# Notebook: an antibody Fv against an ACT domain-containing protein

The target is an ACT domain-containing protein from Actinokineospora.

Target sequence: MTDPGPLRVLVTVDDDGMGRLPDLVADLRAVGLSVDAVLEHVGVVTGSIDPAGVAGVRAVLGVEGIELERSDWGF

Starting antibody Fv, with VH residues prefixed H: and VL residues L:, each chain numbered sequentially: VH: EVKLLESGGGLVQPGGSQKLSCAASGFTFSKYLMSWVRQAPGKGLEWIGEIKSDGNTTNYTPSLKDKFIISRDNAKNTLYLQMSKVRSEDTALYYCARLAPNGLKYWGQGTTLTVSS VL: DIVMTQAAFSNPVTLGTSASISCRSSKSLELLFGITLLYWYLQKPGQSPQLLIYQLTKRFSGVPDRFSSSGSGTDFTLRISRVEAEDVGVYYCAQALELPYTFGGGTKLEIK

This is the structural model for those sequences.
């Protein structure tokens, strides 16, 4: 059975996360995020992750939220 | 409470140099990206540049990068703007600002640089 | 550089009525996933700028809901319903999509 593949995601960072950004990015990688870009000025990290890892991203200290790229039709 | 206090403004002759300071308190200064923004009299806001928390990475508005050097001393909780070859159009109120994920949230009161012949 | 364009003055408004302030960018400010990196600042007379709106539509903490912002592509509008005397000042739009970060020239809100 083939996995649907990794999801492209945008992670938003809160003010406390801005003050620990290198560690936050390392924590994101540890939960399986493949980081594409760190947009420090706006507190955003972009990348991809297997769907099973999304809950882990939300649990990282300093993460405000996660936005998923909508890549499928017809839900 | 986040506080930013600029100093070091004053009168400078054209072609001269000046160094502005910004004293920071109320947050762990060494962890945050800091910016300088200026406002010429009766004019709008102009972003000068920024410096990352480690003090080694800077970005500038391209027209200003040869004249202005942003630095920081994390042990002293102080941000600096070194200006050289100043001209009359550099007369402005200079703000330091701390970045937050929602934009430039924290601003100082500004310090005025006046360039006169 | 991304150029942000604003008129220097709004049409004067009567207290308690609505005002609109326009901003145009030389390039789309849309980031991936539909996030738009357009910001509004207010500079009240004699004060430092203060953040009002971030990411096009999100009000900063403590900003009244009579402030709203909308737009698409390169055209943006800040609307202020029930204008109060404390709303007097210069409104700046700004972009955070690309370095260097740039501001509009500012629009002065006038009360008649």
């Amino acid at each position: 059975m083939t996995d649907p593949g990794p999801l492209r995601v945008l992670v938003t960072v809160d003010d406390d996360g801005m003050g620990r950004l290198p560690d936050l990015v390392a924590d994101l990688r540890a939960v399986g995020l493949s980081v594409d870009a760190v947009l420090e000025h706006v507190g955003v990290v972009t990348g991809s992750i297997d769907p099973a890892g999304v809950a882990g991203v939300r649990a990282v200290l300093g993460v405000e939220g996660i936005e998923l790229e909508r890549s499928d039709w017809g839900f | 409470e986040v506080k930013l206090l600029e100093s070091g403004g004053g009168l400078v002759q054209p072609g001269g140099s000046q160094k502005l300071s910004c004293a920071a308190s109320g947050f762990t200064f060494s962890k945050y990206l800091m910016s300088w923004v200026r406002q010429a009299p009766g004019k709008g806001l102009e972003w000068i540049g920024e410096i990352k928390s480690d003090g080694n990475t800077t970005n500038y508005t391209p027209s200003l990068k040869d004249k202005f050097i942003i630095s920081r001393d994390n042990a002293k909780n102080t941000l600096y703007l070194q200006m050289s070859k100043v001209r009359s159009e550099d007369t402005a109120l200079y703000y330091c600002a701390r970045l937050a994920p929602n934009g430039l949230k924290y601003w100082g009161q500004g310090t005025t640089l006046t360039v006169s012949s | 550089d991304i150029v942000m364009t604003q008129a220097a003055f709004s049409n004067p408004v009567t207290l308690g009525t609505s005002a609109s302030i326009s901003c145009r960018s030389s390039k789309s400010l849309e980031l991936l996933f539909g996030i738009t990196l357009l910001y509004w600042y207010l500079q009240k007379p004699g004060q430092s700028p203060q953040l009002l709106i971030y990411q096009l539509t999100k009000r900063f903490s403590g900003v009244p809901d009579r402030f709203s912002s909308s737009g698409s592509g390169t055209d943006f509008t800040l609307r202020i319903s029930r204008v109060e005397a404390e709303d007097v000042g210069v409104y700046y739009c700004a972009q955070a999509l690309e370095l260097p970060y740039t501001f509009g020239g500012g629009t002065k809100l006038e009360i008649k």

Structures and binding effects alike are computed by models; nothing here is measured.

## L:Ala96Thr

Owing to L:Ala96Thr, the complex is predicted to stay intact as before, and the parent sequence is kept. The position lies in CDR-L3, where the parent's alanine only grazes target Val42. Threonine, slightly larger and more polar, does the same and no more. The side chain probably has too little contact with the target for such a small change to matter.

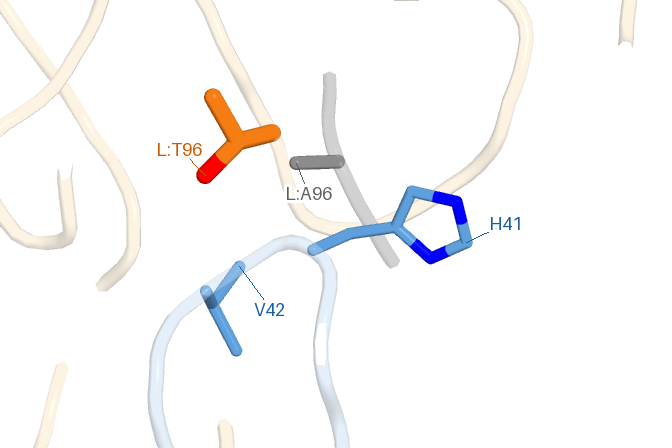
Close-up of L:Ala96Thr beside target His41 and Val42, with the old side chain gray, the new one orange and the target's residues blue. The close-ups each come from a single predicted structure, whose polar contacts are dashed; some don't hold up in repeat predictions, and the text doesn't count them.

## L:Leu37Lys

With L:Leu37Lys, the overall complex seems far more loosely bound in the prediction, so the parent sequence stands. In the parent, this CDR-L1 leucine rests against target Val42, one greasy side chain on another. With lysine, the model settles on no reliable arrangement, so no new contact can be read. The likely reason is that a charged chain is a poor partner for valine.

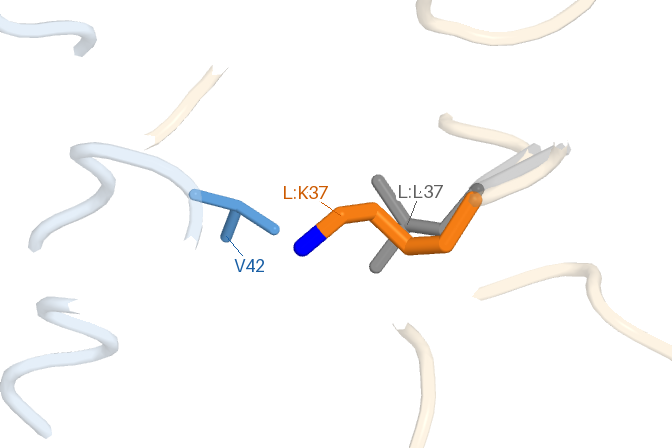
Close-up of L:Leu37Lys near target Val42, with the variant laid onto the earlier design's pose.

## H:Leu33Lys

QC note: mut H:Leu33Lys, predicted affinity flag DOWN, by a wide margin. The parent sequence is unchanged. H:Leu33, in CDR-H1, lies against target Glu40. Lysine might be expected to pair with that acidic residue, but the variant yields no dependable pose and so no visible salt bridge. Opposite charge alone does not seem to make up for the lost hydrophobic side chain.

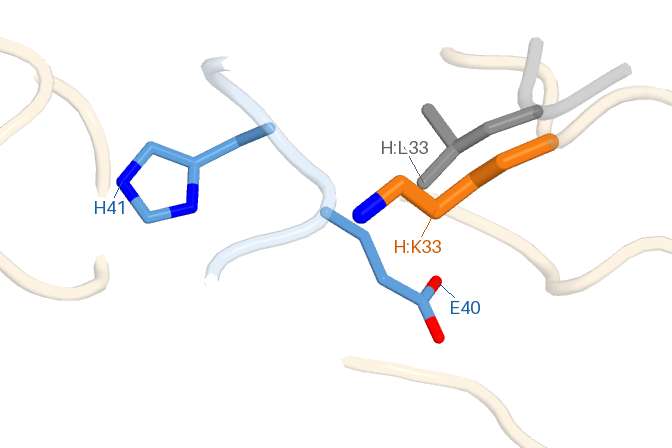
Close-up of H:Leu33Lys with target Glu40 and His41.

## H:Tyr32Leu

Owing to H:Tyr32Leu, the complex is predicted to weaken, and the mutation is not carried forward. The parent's tyrosine, in CDR-H1, does two jobs: its side chain hydrogen-bonds to the backbone of target Asp15, and it lies against target Met18 and Gly19. Leucine keeps only the Met18 contact. Elsewhere, the backbone of L:Ala96 gains a hydrogen bond to target His41, which does not rescue the prediction. Leucine's side chain cannot hydrogen-bond, and that probably accounts for part of the loss.

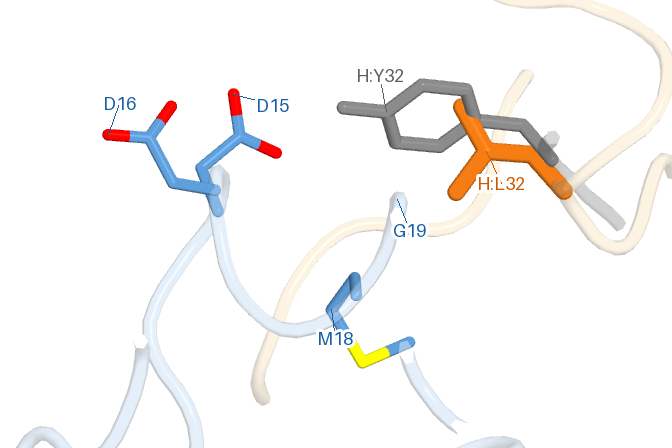
Close-up of H:Tyr32Leu with target Asp15, Asp16, Met18 and Gly19.

## H:Arg98His

With H:Arg98His, the overall complex seems more loosely bound by prediction, and the parent sequence holds its place. H:Arg98 sits in CDR-H3 and forms a salt bridge with target Asp15. The histidine variant gives no trustworthy pose, so whether any of that pairing survives is unknown. Histidine is shorter than arginine and often uncharged near neutral pH, which likely makes it a weaker partner for an aspartate.

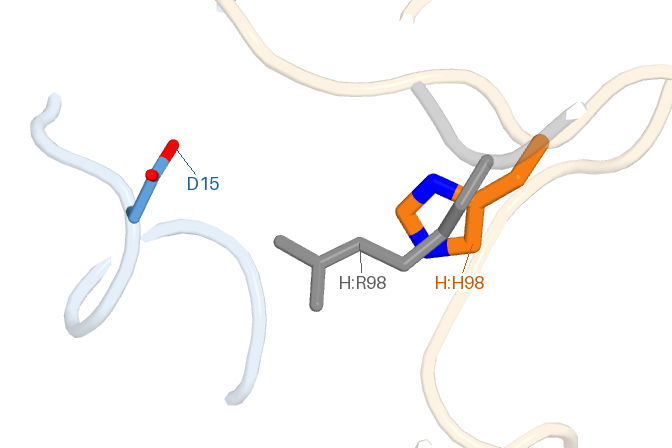
Close-up of H:Arg98His with target Asp15.

## H:Lys52Leu, L:Phe33Ala and L:Tyr101Phe

QC note: mut H:Lys52Leu + L:Phe33Ala + L:Tyr101Phe, predicted affinity flag DOWN. The parent sequence remains. Three separate contacts change at once. In CDR-H2, H:Lys52 forms a salt bridge with target Glu40, which leucine cannot make. In CDR-L1, L:Phe33 covers target Arg8, Val9, Leu10 and Glu69, a spread that small alanine is unlikely to match. In CDR-L3, L:Tyr101 rests on target His41, and phenylalanine keeps the ring but drops the hydroxyl. No confident placement emerges for any of the new side chains, and the trial cannot say which mutation does the harm.

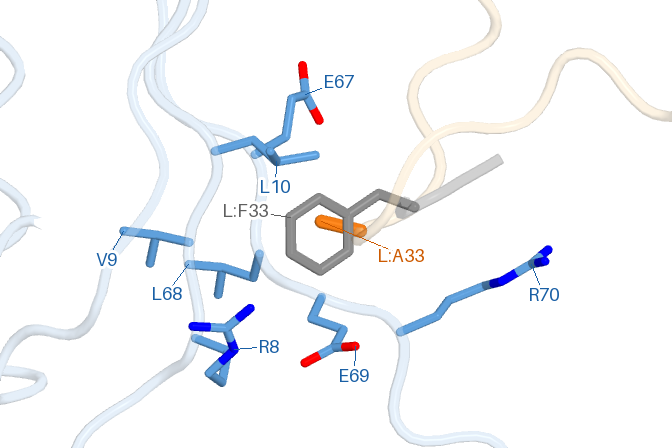
Close-up of L:Phe33Ala with target residues including Arg8, Val9, Leu10 and Glu69.

## H:Tyr32Gln, H:Glu50Ser and L:Tyr39Trp

Owing to H:Tyr32Gln, H:Glu50Ser and L:Tyr39Trp together, the complex is predicted to weaken, leaving the parent sequence in place. At H:32, glutamine manages only light contact with target Asp15 and Gly19, losing tyrosine's hydrogen bond and its hold on Met18. At H:50, in CDR-H2, serine keeps the hydrogen bond that glutamate makes to target His41. At L:39, in CDR-L1, tryptophan makes a fuller contact with target Val42 than the parent's tyrosine. The visible losses are all at H:32, which hints at the source, but the three mutations are not separated here.

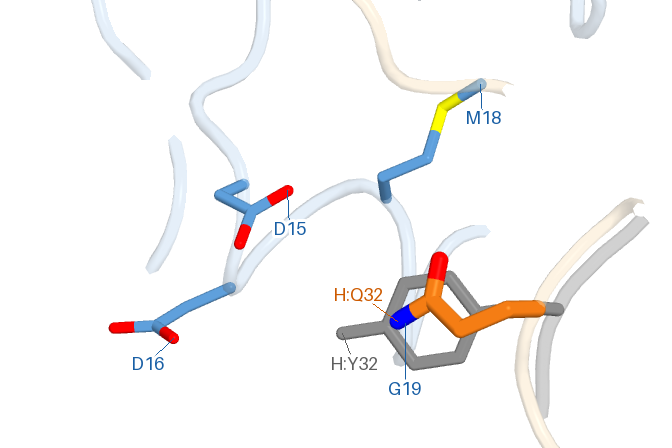
Close-up of H:Tyr32Gln with target Asp15, Asp16, Met18 and Gly19.

## H:Lys31Asn

With H:Lys31Asn, the overall complex seems just as tightly bound in the prediction, and the parent sequence is retained. This CDR-H1 lysine lies against target Gly19. Asparagine stays there and adds a hydrogen bond from its side chain to the glycine's backbone. The extra bond brings no predicted gain; perhaps its benefit is offset by what lysine's longer chain provided, though the contacts do not show this.

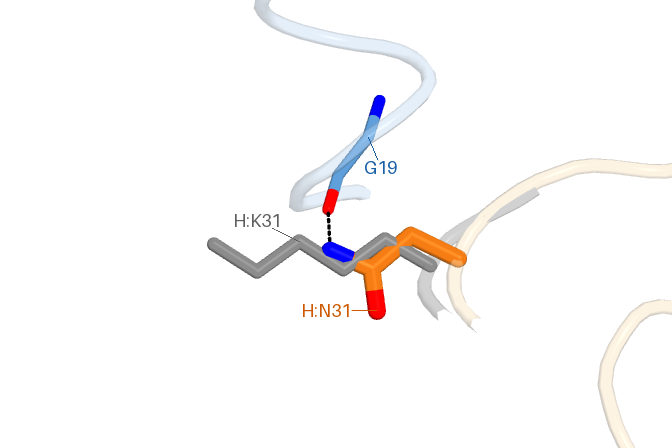
Close-up of H:Lys31Asn with target Gly19.

## H:Tyr106Met

QC note: mut H:Tyr106Met, predicted affinity flag DOWN. The parent sequence continues. H:Tyr106, in CDR-H3, touches target Asp15 only lightly, and methionine has no lasting contact with the target at all. Meanwhile the light chain picks up contacts, L:Leu32 with target Leu10 and L:Phe33 with target Glu67, yet the prediction still falls. So slight a lost touch hardly explains the result. The tyrosine may matter more for supporting its own loop, but the contacts cannot confirm that.

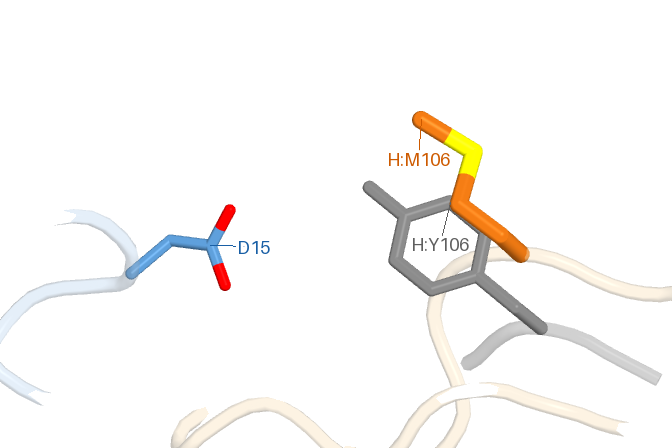
Close-up of H:Tyr106Met with target Asp15.

## H:Glu50Ser

Owing to H:Glu50Ser, the complex is predicted to stay intact as before, and the parent sequence is kept. Glutamate and serine both hydrogen-bond to target His41 from this CDR-H2 position. L:Leu32 also gains a contact with target Thr46. A negative charge facing the histidine therefore seems dispensable, probably because serine's small polar group can fill the same role. This also makes the serine an unlikely main cause of the earlier loss alongside H:Tyr32Gln and L:Tyr39Trp.

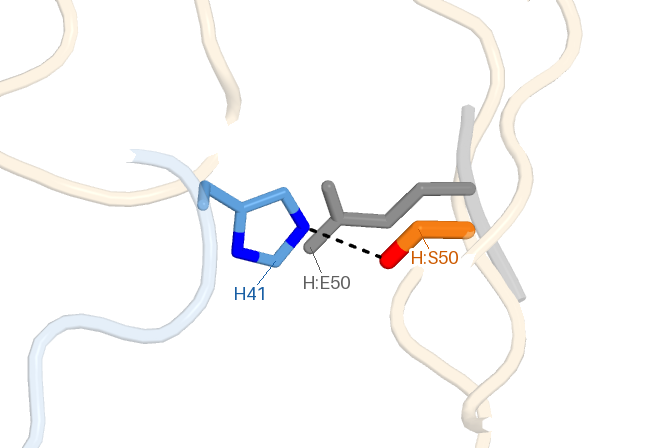
Close-up of H:Glu50Ser with target His41.

## H:Lys52Arg, H:Leu99Phe and L:Tyr101Gly

With H:Lys52Arg, H:Leu99Phe and L:Tyr101Gly, the overall complex seems far more loosely bound in the prediction, and none of the three is adopted. Arginine at H:52 keeps the positive charge that pairs with target Glu40. H:Leu99, in CDR-H3, and L:Tyr101 both rest on target His41 in the parent; phenylalanine enlarges the first, while glycine strips the second of its side chain. The model places none of the replacements with confidence. Losing the ring at L:101 is a plausible contributor, but the trial cannot assign blame.

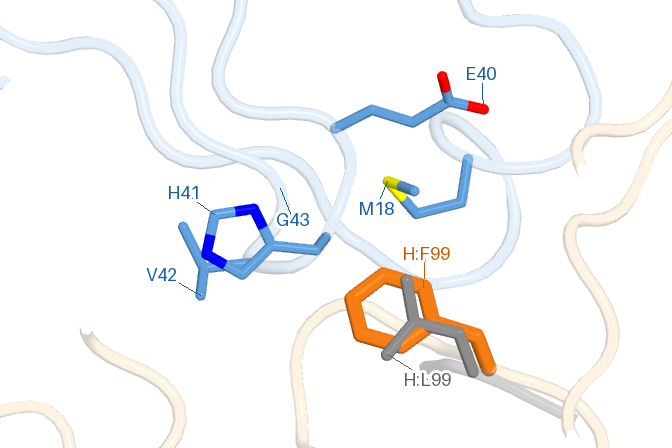
Close-up of H:Leu99Phe with target residues including Met18, Glu40 and His41.

## H:Lys31His

QC note: mut H:Lys31His, predicted affinity flag FLAT. The parent sequence stays. Like asparagine at this position, histidine remains against target Gly19 and adds a side-chain hydrogen bond to its backbone, again with no predicted benefit. Lysine, asparagine and histidine thus come out about level. Glycine offers no side chain to grip, which may be why the choice among these polar residues matters little.

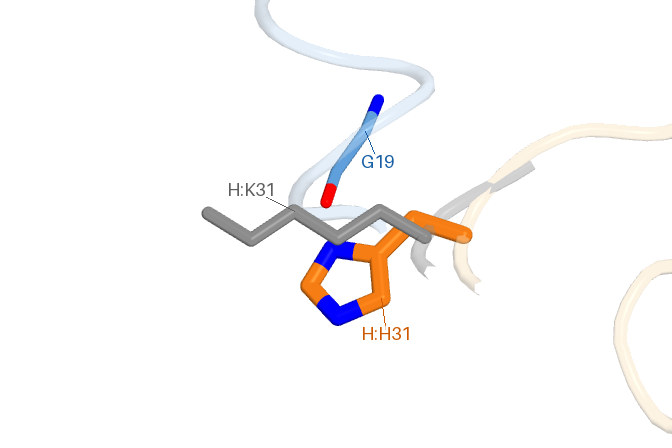
Close-up of H:Lys31His with target Gly19.

## L:Tyr101Phe

Owing to L:Tyr101Phe, the complex is predicted to strengthen, and the mutation joins the parent sequence. The CDR-L3 ring still rests on target His41, now without its hydroxyl, and H:Glu50 gains contact with the same histidine. A less polar ring may suit this contact better. Phenylalanine also appeared in the losing trio with H:Lys52Leu and L:Phe33Ala; on its own it is predicted to help, so the harm there more likely came from its companions.

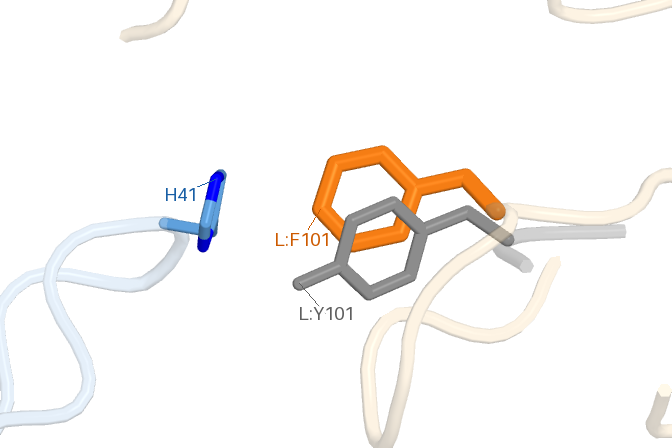
Close-up of L:Tyr101Phe with target His41.

## H:Leu33Phe

With H:Leu33Phe, the overall complex seems more tightly bound by prediction, and the parent sequence now carries this mutation as well as L:Tyr101Phe. In the parent of this trial, H:Leu33 makes only slight contact with target Glu40 and His41. Phenylalanine settles firmly against both. There is a price: H:Lys52 loses its packing against Glu40, and L:Ile35 its contact with target Leu10. The larger aromatic surface beside His41 probably outweighs those losses. Where lysine is predicted to fail badly, a bigger hydrophobic group does well.

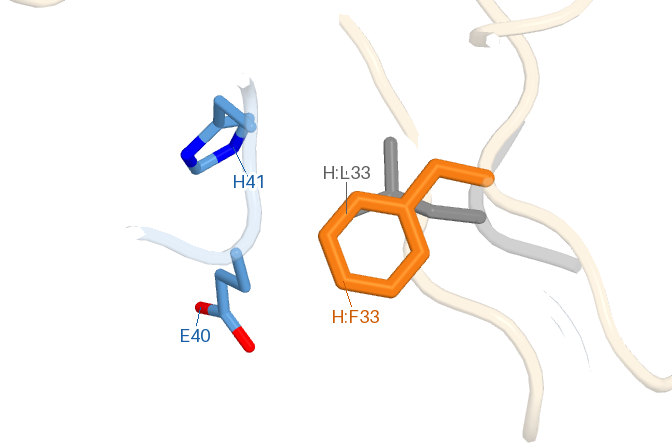
Close-up of H:Leu33Phe with target Glu40 and His41.

## H:Asn102Glu, L:Leu31His and L:Ile35Leu

QC note: mut H:Asn102Glu + L:Leu31His + L:Ile35Leu, predicted affinity flag UP. All three enter the parent sequence. H:102, in CDR-H3, has no steady contact with the target before or after. In CDR-L1, L:His31 still lies against target Leu39, as the leucine did, and L:Leu35 lightly touches target Leu10, Leu39 and Val44 where isoleucine reached only Leu10. H:Tyr32 also gains contact with target Asp15. The wider reach of L:Leu35 may help, but the gain belongs to the set, and any of the three could be neutral.

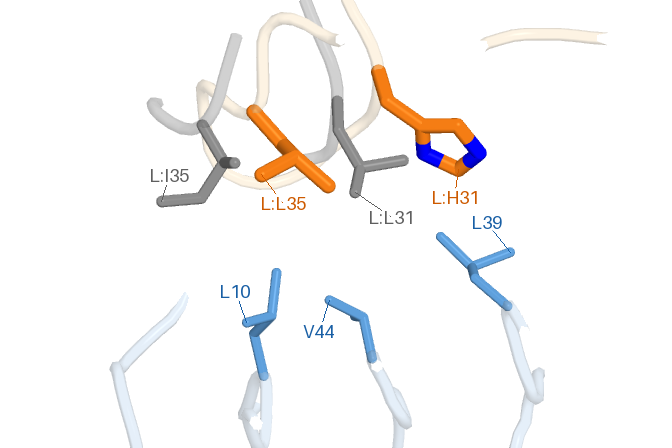
Close-up of L:Leu31His and L:Ile35Leu with target Leu10, Leu39 and Val44.

## H:Lys31Pro, H:Pro101Leu and L:Lys58Asp

Owing to H:Lys31Pro, H:Pro101Leu and L:Lys58Asp together, the complex is predicted to weaken sharply, and the parent sequence is untouched. H:Pro31 keeps the contact with target Gly19. In CDR-H3, H:Pro101 touches target Val13, Asp14, Asp15 and Met18, whereas leucine holds only Asp14. In CDR-L2, L:Lys58 brushes target Glu67, and aspartate, whose charge would repel that residue, makes no steady contact. H:Tyr32 also loses its packing against Asp15. The largest visible loss is at H:101, but the trial does not isolate it.

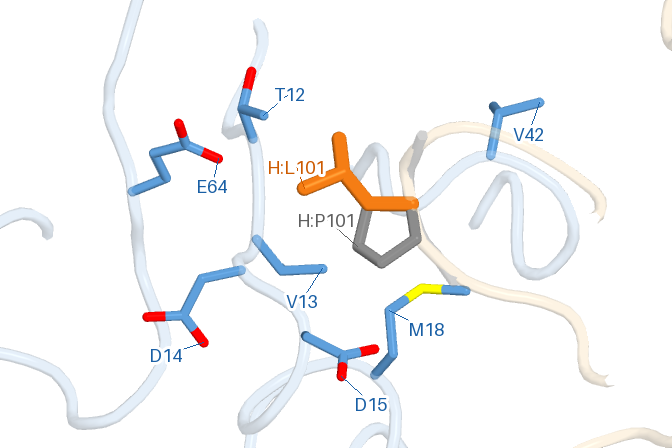
Close-up of H:Pro101Leu with target residues including Val13, Asp14, Asp15 and Met18.

## H:Pro101Leu

With H:Pro101Leu, the overall complex seems far more loosely bound in the prediction, and proline stays in the parent sequence. Alone, leucine keeps target Asp14 and Met18 but loses Val13 and Asp15. This single mutation is enough for a large predicted drop, though H:Lys31Pro and L:Lys58Asp are not thereby cleared. Leucine is no less hydrophobic than proline, so the rigid shape of proline is the likelier asset.

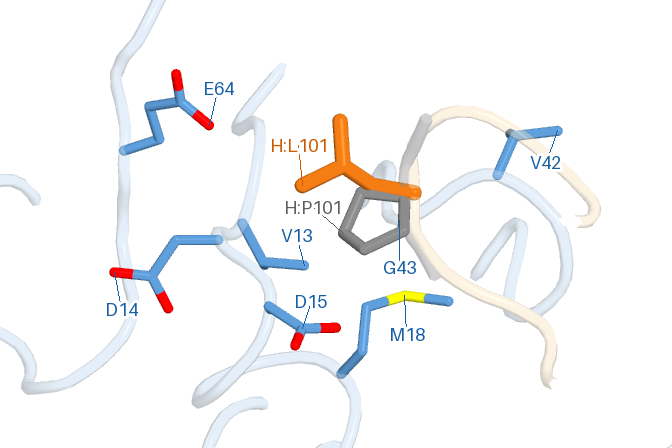
Close-up of H:Pro101Leu with target residues including Val13, Asp14, Asp15 and Met18.

## The final design

The overall best carries L:Tyr101Phe, H:Leu33Phe, H:Asn102Glu, L:Leu31His and L:Ile35Leu, and is predicted to bind far better than the starting Fv.

Final sequence: VH: EVKLLESGGGLVQPGGSQKLSCAASGFTFSKYFMSWVRQAPGKGLEWIGEIKSDGNTTNYTPSLKDKFIISRDNAKNTLYLQMSKVRSEDTALYYCARLAPEGLKYWGQGTTLTVSS VL: DIVMTQAAFSNPVTLGTSASISCRSSKSLEHLFGLTLLYWYLQKPGQSPQLLIYQLTKRFSGVPDRFSSSGSGTDFTLRISRVEAEDVGVYYCAQALELPFTFGGGTKLEIK

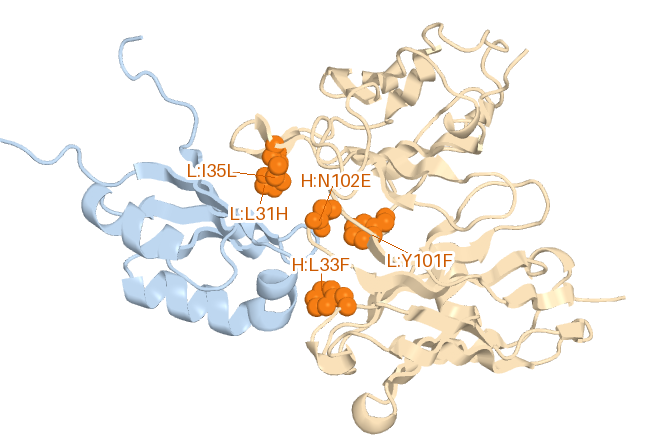
The whole final complex, with the target pale blue, the binder pale orange and the side chains that differ from the start shown as orange spheres.

## What this target wants from a binder

Around target His41, the predictions favor aromatic, hydrophobic side chains: phenylalanine at H:33 and at L:101. Lysine at H:33 is best avoided, even with Glu40 close by. L:37 calls for a hydrophobic residue against Val42, and lysine there is predicted to be costly.

Around target Asp15, the predictions favor keeping H:Arg98 for its salt bridge, H:Tyr32 for its hydrogen bond and packing, and H:Pro101 for its broad contact. Histidine at H:98, leucine at H:32 and leucine at H:101 each lower the prediction on their own; glutamine at H:32 does so only in company. H:Tyr106 also looks worth keeping over methionine, for reasons the contacts leave open.

Other positions are more forgiving. Lysine, asparagine and histidine are about equal at H:31, as are glutamate and serine at H:50, and alanine and threonine at L:96. An added hydrogen bond, as at H:31, is no guarantee of a predicted gain.

Some advice stays tentative. H:Lys52, which pairs with target Glu40, and L:Phe33, which covers a broad patch of the target, look valuable, but their replacements were tried only in groups. The same caution applies to the favorable trio at H:102, L:31 and L:35, whose separate contributions remain unknown.